The target is a tail protein from Gammaproteobacteria.

Target sequence: MNQLKALTSYLLERKLVPAEQLHAGAQQLDLQLAWTQTELGLHMGNLRYRALFDLDDYSGHPGRLMALAGSWLEAKDPGRHLFALPAPTLTVKQKVPGSDLLDVSLALEFVEPLYLTEDAAGEIEVFGKTWSFQPHDLWVAEQGDVVVQGSTLP

Starting binder: RRIPLPVDDQRAALRVLERIADRVSPDALITVNFVDKDGRRRAVTFRNADRRQGMAEALRFVRNANQ

Predicted complex (target, then binder):
Amino acid sequence: MNQLKALTSYLLERKLVPAEQLHAGAQQLDLQLAWTQTELGLHMGNLRYRALFDLDDYSGHPGRLMALAGSWLEAKDPGRHLFALPAPTLTVKQKVPGSDLLDVSLALEFVEPLYLTEDAAGEIEVFGKTWSFQPHDLWVAEQGDVVVQGSTLP
Amino acid sequence: RRIPLPVDDQRAALRVLERIADRVSPDALITVNFVDKDGRRRAVTFRNADRRQGMAEALRFVRNANQ
Repeated sequence: MNQLKALTSYLLERKLVPAEQLHAGAQQLDLQLAWTQTELGLHMGNLRYRALFDLDDYSGHPGRLMALAGSWLEAKDPGRHLFALPAPTLTVKQKVPGSDLLDVSLALEFVEPLYLTEDAAGEIEVFGKTWSFQPHDLWVAEQGDVVVQGSTLP
Repeated sequence: RRIPLPVDDQRAALRVLERIADRVSPDALITVNFVDKDGRRRAVTFRNADRRQGMAEALRFVRNANQ
């Protein structure tokens, strides 16, 4: 769950609350299986999960948290709109009536593709081959282009 | 004809892909080509009707600022 870890680190770096007052976790993990073989490995499916970020005794403006999280999503998770993910939600509760301190919960969903690498020593057997789960940075392009074959619209 | 695709920013790459996809028929075949530092070639090919999955696969070859 790379996006959960990345956003957690980002929120900690912004020092919104002390580290012991930020609670991050995932729930409702869903694996939508695909089993598509590609040149980079076997796309086993997409992991969809709900991330929760709870900030205890937050003294800032709730809008600041939403701006930081929203700008992070635009920069670091642009592919998210390819999936019909619900909008992030923010729940705000006063700790004590009339207090400036808030308990804030930020909830959002992430989708992360999972790949298997062919590996003779691996533990996963499917499609007449043996695979392993290896969460590596695999391959980075230096150049790219797009070609279209078929009808274009006027 | 070949349309350049940025590979250093997934956001920019996605904008280019969406602009192309919006201007072609659902039956058009879109091929996204990549070359690495060693000259190796990789390609993602999809029909425009299935563009969401194809674009998601293509973005795997583009740098993500989260890394």

All structures and binding outcomes here come from computational prediction, not measurement.

The first mutant is Leu29Met/Glu57Gln. Binder Leu29 pairs backbones with target Gln149, while Glu57 grazes target Thr38 and Tyr115. The modelled interface is about as good as that of the starting binder, which remains the reference, the best design so far and the parent of the next mutant. Met29 keeps the pairing and Gln57 stays peripheral, which probably explains the tolerance.

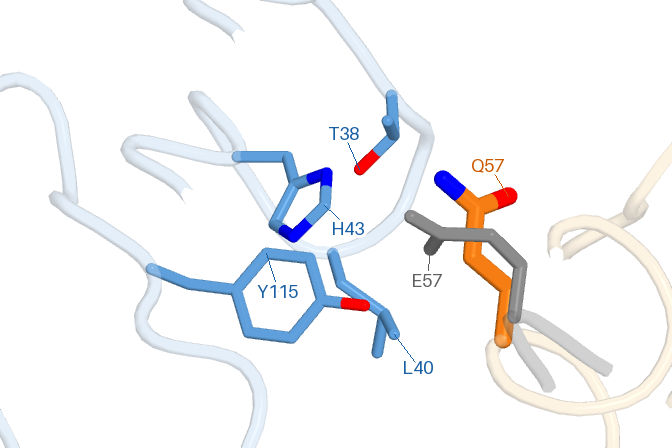
Glu57Gln beside target Thr38, Leu40 and Tyr115, with the old side chain gray, the new one orange and target residues blue. Dashes in these pictures mark polar contacts in a single prediction; the discussion ignores those that don't recur across predictions.

In Pro4Tyr/Arg23Phe/Val32Arg, the proline brushes target Gly144 and Asp145, the arginine's backbone bonds to target Leu153, and the valine rests on target Val146. The mutant underperforms badly in silico. No reliable complex emerges; a charge against hydrophobic Val146 is a plausible but unisolated cause.

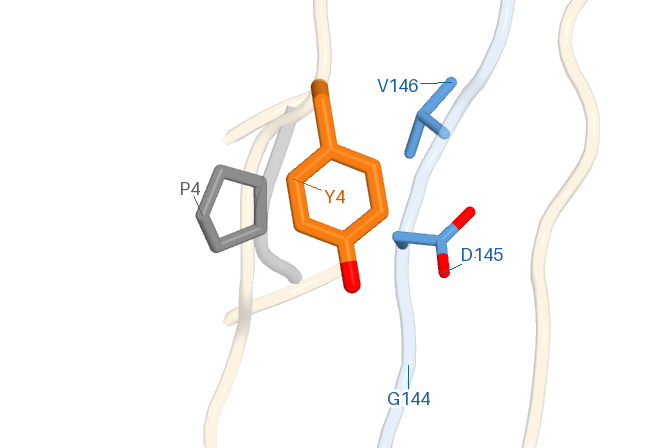
Pro4Tyr, overlaid on the earlier pose, near target Gly144, Asp145 and Val146.

Ile3Leu/Arg63Glu/Asn66Met alters three binder loop residues. Ile3 pairs with target Val146, Arg63 touches target Val140 and salt-bridges Glu142, and Asn66 contacts target Lys76. Predicted binding hardly moves. Leu3 and Glu63 keep their valine partners while Met66 loosens, so the salt bridge seems dispensable here.

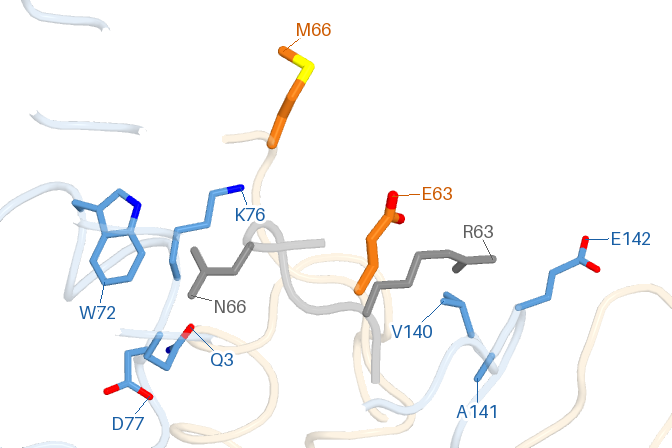
Arg63Glu/Asn66Met with target Lys76, Val140 and Glu142.

Asp36His/Arg60Val replaces a strand residue hydrogen-bonded to target Trp139 and a second-helix residue lying against target Tyr115. In silico, the mutant is about level with the reference. His36 touches the tryptophan without the bond, and Val60 shifts to target His136 and Leu138, perhaps compensating.

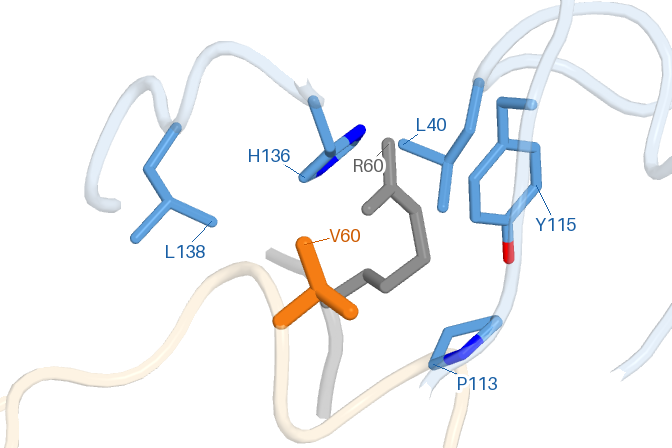
Arg60Val among target Tyr115, His136 and Leu138.

Next is Leu17Asn/Glu57Gln/Arg63Gln. Binder Leu17 only skims target Val146, Glu57 skims Thr38 and Tyr115, and Arg63 engages Val140 and Glu142. The modelled interface deteriorates sharply, leaving no dependable pose. Since Glu57Gln and another change at 63 were tolerated, suspicion falls on Leu17Asn, which may disturb the hydrophobic packing of the binder's first helix.

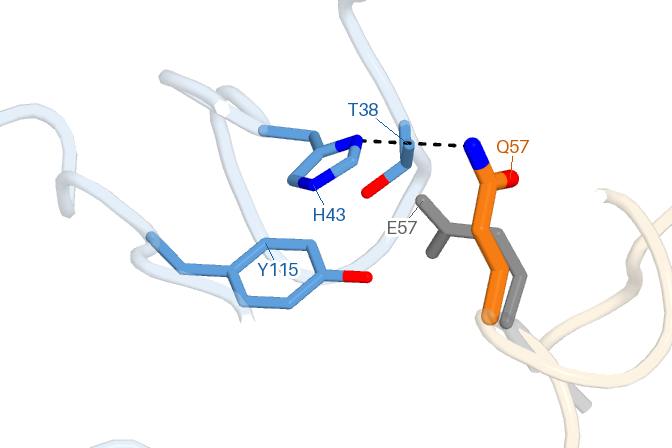
Glu57Gln with target Thr38, His43 and Tyr115.

Ala56Phe/Arg60Lys lies in the second helix, where the alanine meets target Phe83 and the arginine target Tyr115. The pair is predicted to boost binding greatly and becomes the reference. Phe56 spreads across target Leu82, Phe83, Val111 and Pro113, and Lys60 lies along target Leu40, Pro113 and His136. The ring probably fills a hydrophobic patch that alanine leaves mostly uncovered, though the lysine may contribute.

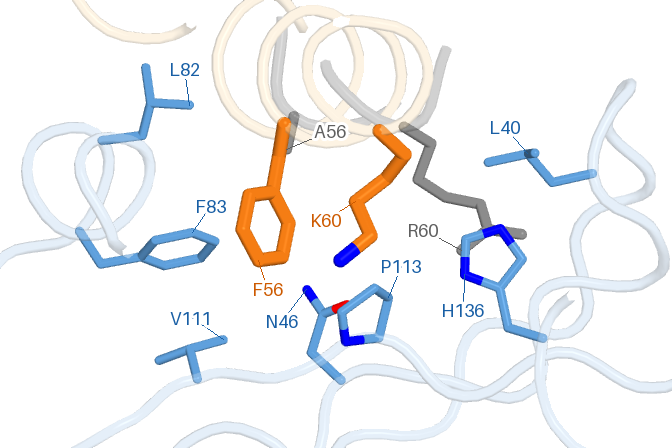
Ala56Phe/Arg60Lys with target Leu40, Leu82, Phe83, Val111 and Pro113.

Arg42Ile/Arg63His exchanges two binder arginines. Arg42 now salt-bridges target Glu39 beside Trp139, and Arg63 bonds to the backbone of target Ala141 in addition to its earlier contacts. The mutant underperforms by a wide margin in silico. Ile42 packs without a salt bridge, His63 makes no lasting contact, and binder Phe61 loses its backbone bond to Ala141. These polar losses likely add up.

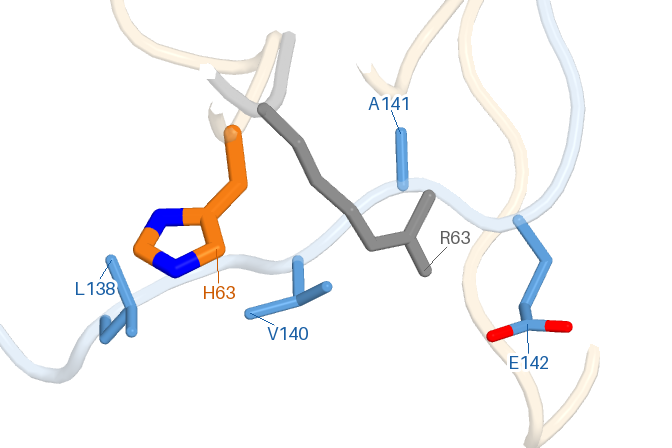
Arg63His near target Val140, Ala141 and Glu142.

In Arg11Asn/Phe34Leu, the first-helix arginine leans on target Pro78, and the strand phenylalanine on target Trp139 and Ala141. The changes are predicted to diminish binding. Those contacts persist and Asn11 bonds to the backbone of target Glu74, but binder Val32 leaves target Val146. The smaller leucine may support the strand less well.

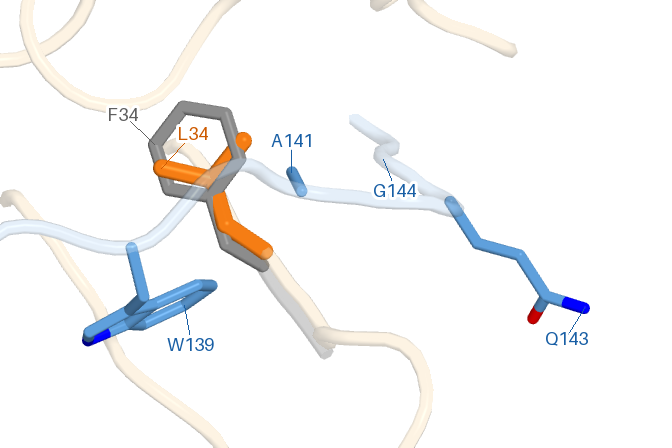
Phe34Leu against target Trp139 and Ala141.

Arg2Asn/Gln10Arg/Glu57Tyr follows. Binder Arg2 salt-bridges target Asp145 and covers Val147, Gln10 touches target Pro78, and Glu57 hydrogen-bonds to target Thr38. The modelled interface deteriorates greatly. Asn2 holds only the aspartate, Arg10 stays on the proline, and Tyr57 trades its bond for one to the backbone of target Leu40. Added packing around the tyrosine apparently cannot offset the losses, but the cause is unclear.

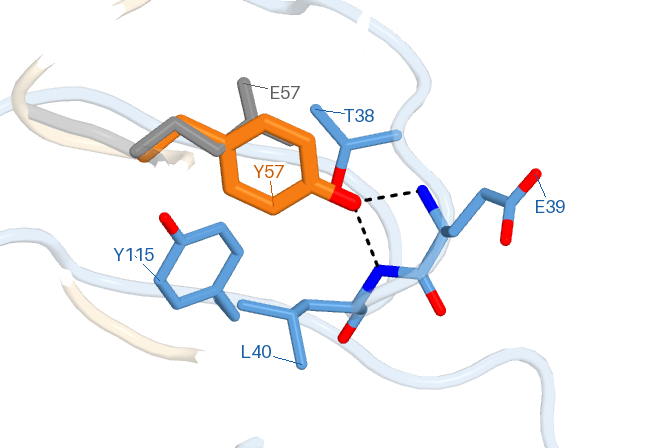
Glu57Tyr with target Thr38, Leu40 and Tyr115.

Arg2Glu/Arg11Gln/Arg42Leu replaces arginines that meet target Asp145, Pro78 and Glu39, respectively. Predicted binding diminishes steeply. Gln11 bonds to target Glu74, but Glu2 puts a like charge beside Asp145 and Leu42 cannot salt-bridge. Removing so much positive charge probably suits this acidic surface poorly.

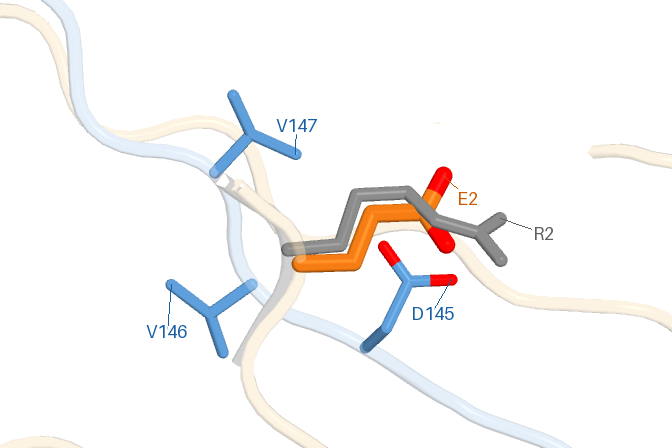
Arg2Glu beside target Asp145 and Val147.

With Gln10Arg/Arg42Val, the outgoing glutamine contacts target Pro78, and the arginine target Glu39 and Trp139. This mutant underperforms in silico. Both new side chains keep their packing partners, making the missing salt bridge to Glu39 the likeliest explanation, although Arg10 could share the blame.

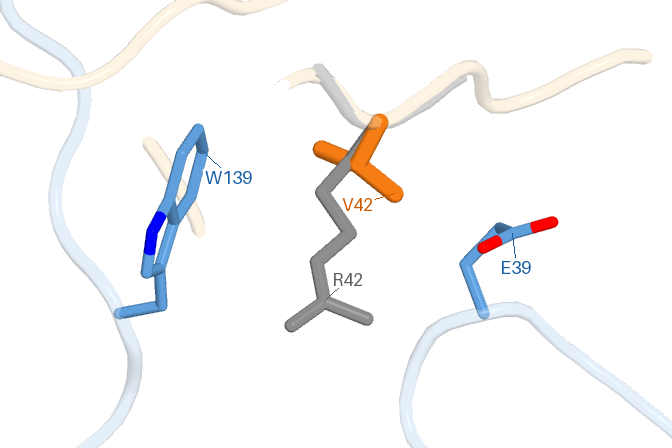
Arg42Val with target Glu39 and Trp139.

In Glu18Leu/Asp36Asn/Met55Ile, the glutamate grazes target Leu82, the aspartate sits on target Trp139, and the methionine presses against Leu82. The modelled interface improves, and this mutant becomes the reference. Asn36 and Ile55 keep the same partners, Leu18 lightly touches target His81 and Leu82, and binder Leu14 settles onto target Pro78. A snugger hydrophobic fit along this target helix may be responsible, but no single change can be credited.

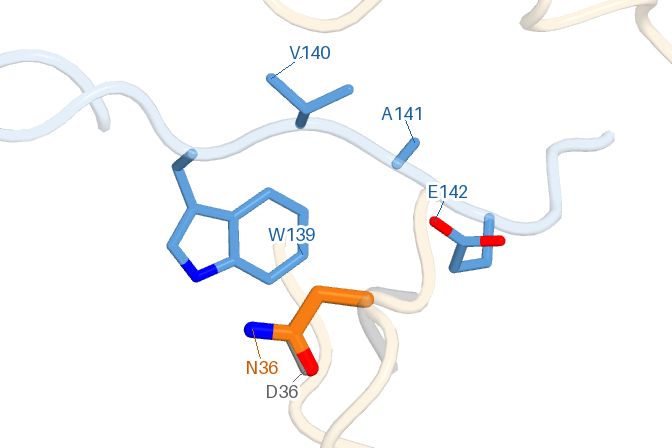
Asp36Asn near target Trp139, Val140 and Ala141.

Arg2Ala/Pro4Arg affects the binder's opening loop, where Arg2 salt-bridges target Asp145 and Pro4 brushes target Gly144 and Asp145. Predicted binding is essentially unchanged. Ala2 still touches the aspartate and Arg4 remains marginal, so this salt bridge looks optional, at least with a positive charge kept nearby.

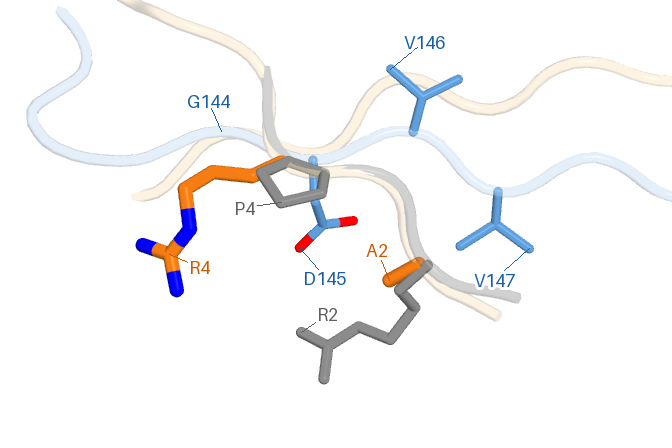
Arg2Ala/Pro4Arg along target Gly144 to Val147.

Arg11Glu/Leu14Gly alters the first helix. In this reference Arg11 salt-bridges target Glu74, and Leu14 covers target Pro78 and Leu82. A large deterioration of the modelled interface follows. Glu11 faces a like charge and Gly14 loses steady contact. Repulsion, lost packing and glycine's tendency to loosen helices could all contribute.

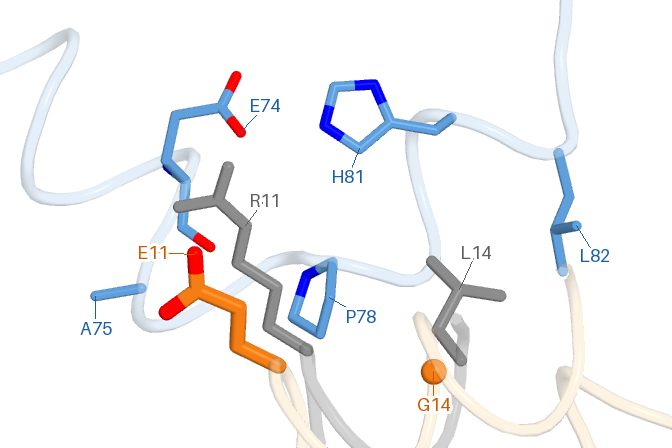
Arg11Glu/Leu14Gly facing target Glu74, Pro78 and Leu82.

In Arg11Tyr/Thr31Gln/Arg63Leu, the arginines salt-bridge target Glu74 and Glu142, and the threonine pairs backbones with target Val147. The mutant heavily underperforms in silico. Gln31 preserves the pairing, while Tyr11 and Leu63 keep only packing. Losing both bridges and the bond from binder position 63 to target Ala141 is the probable cost.

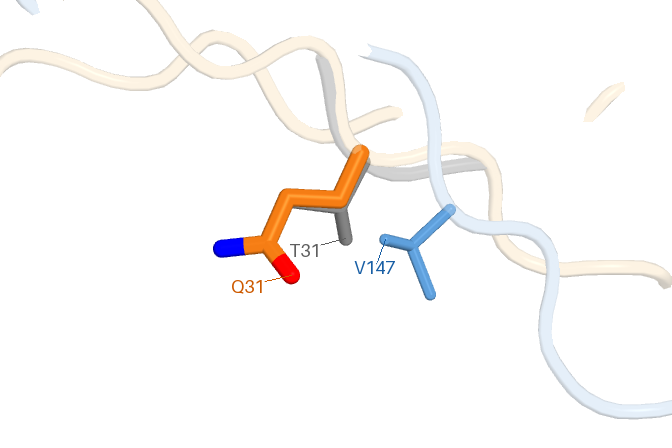
Thr31Gln beside target Val147.

Gln53Met/Phe56Ala/Asn64Pro replaces a glutamine on target His43 and Asn46, the ring on the hydrophobic patch, and an asparagine on target Lys76. It is predicted to diminish binding strongly. Met53 loses a hydrogen bond to Asn46, Ala56 reaches only target Phe83, and Pro64 keeps its contact. This supports an important role for binder Phe56 without isolating it.

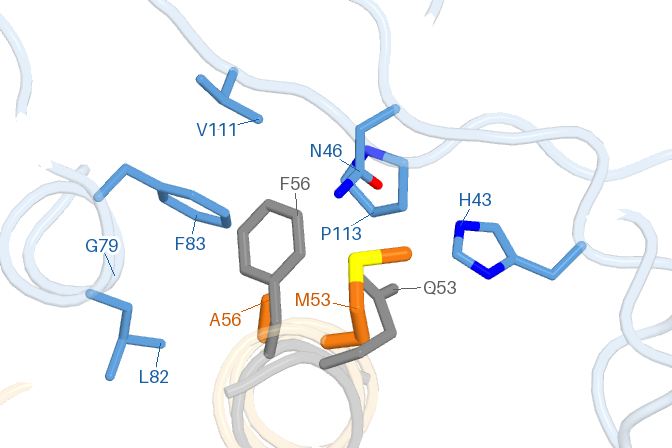
Gln53Met/Phe56Ala with target Asn46, Leu82, Phe83, Val111 and Pro113.

For Gln10Val/Arg41Tyr, the glutamine rests on target Pro78 and the strand arginine scarcely reaches target Trp139. The modelled interface deteriorates severely. Both replacements touch the same residues as before, so the contacts do not explain the result.

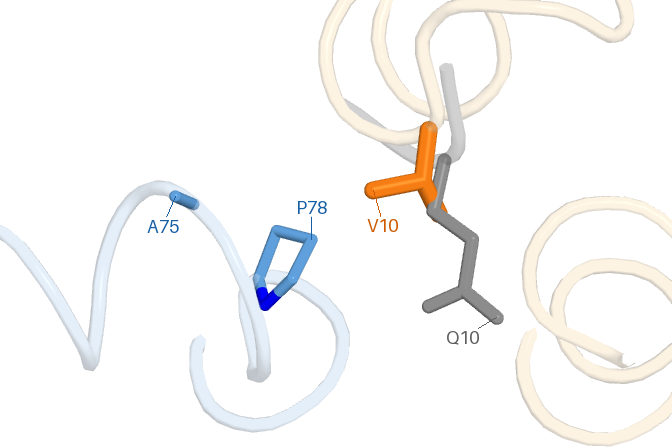
Gln10Val near target Ala75 and Pro78.

Val7Ser/Arg42Ile replaces a loop valine lying across target Ala141, Glu142 and Gln143, and the arginine paired with target Glu39. In silico it underperforms the reference. Ser7 exchanges some packing for a bond to the Glu142 backbone. Ile42 again lacks the salt bridge, a likely factor shared by every mutant at that position.

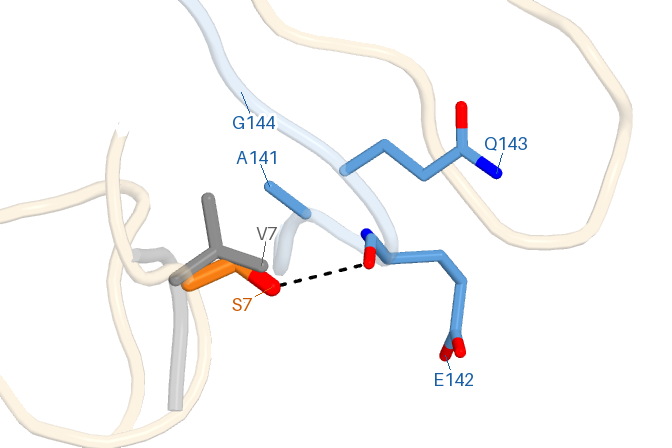
Val7Ser along target Ala141 to Gly144.

In Arg1Tyr/Asn36Trp/Asn66Trp, binder Arg1 skims target Val146 and Val147, Asn36 sits on target Trp139, and Asn66 skims target Lys76. Predicted binding diminishes greatly. Tyr1 stays marginal and Trp66 loses contact. Trp36 gains bonds to the backbone of target Trp139 and Val140, but binder Phe34 and Arg42 both leave Trp139, suggesting that the bulky ring crowds them out.

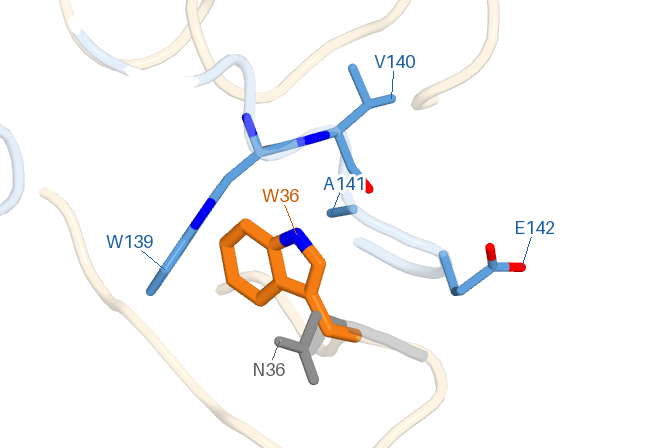
Asn36Trp with target Trp139, Val140 and Ala141.

The best design overall carries Glu18Leu/Asp36Asn/Met55Ile/Ala56Phe/Arg60Lys. It far outperforms the starting binder in silico, and its interface is predicted with confidence.

Final binder: RRIPLPVDDQRAALRVLLRIADRVSPDALITVNFVNKDGRRRAVTFRNADRRQGIFEALKFVRNANQ

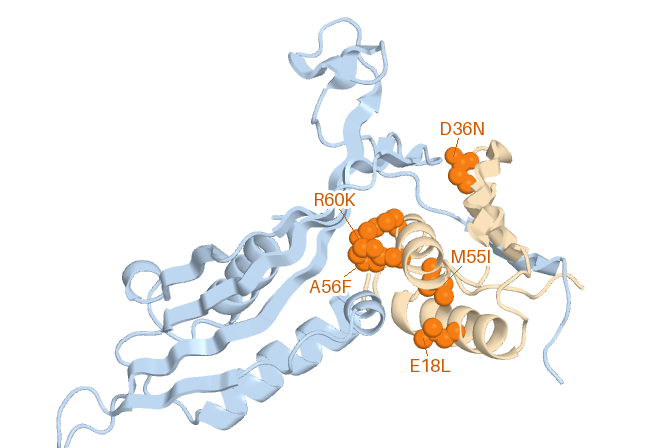
The final complex, with the target pale blue, the binder pale orange and side chains that differ from the start as orange spheres.

The predictions favor a binder that holds the target's extended tail, Ala141 to Leu153, through backbone hydrogen bonds from binder positions 3, 5, 23, 25, 29, 31, 33, 35 and 61, backed by hydrophobic side chains at 5, 7, 20 and 34. They also favor nonpolar cover for the target's body: an aromatic ring at binder 56 over target Leu82, Phe83, Val111 and Pro113, with lysine at binder 60 alongside and aliphatic residues at 14 and 55. Arginines at binder 11, 42 and 63 complement target Glu74, Glu39 and Glu142, although Arg63 is replaceable in the starting design.

The changes to avoid, all inferred from combined mutants, are acidic residues facing target Glu74 or Asp145, polar residues at binder 17 or 32, shrinking binder 14 or 56, and a side chain as large as tryptophan at binder 36. Every mutant replacing binder Gln10 also underperforms in silico, for reasons the contacts leave open.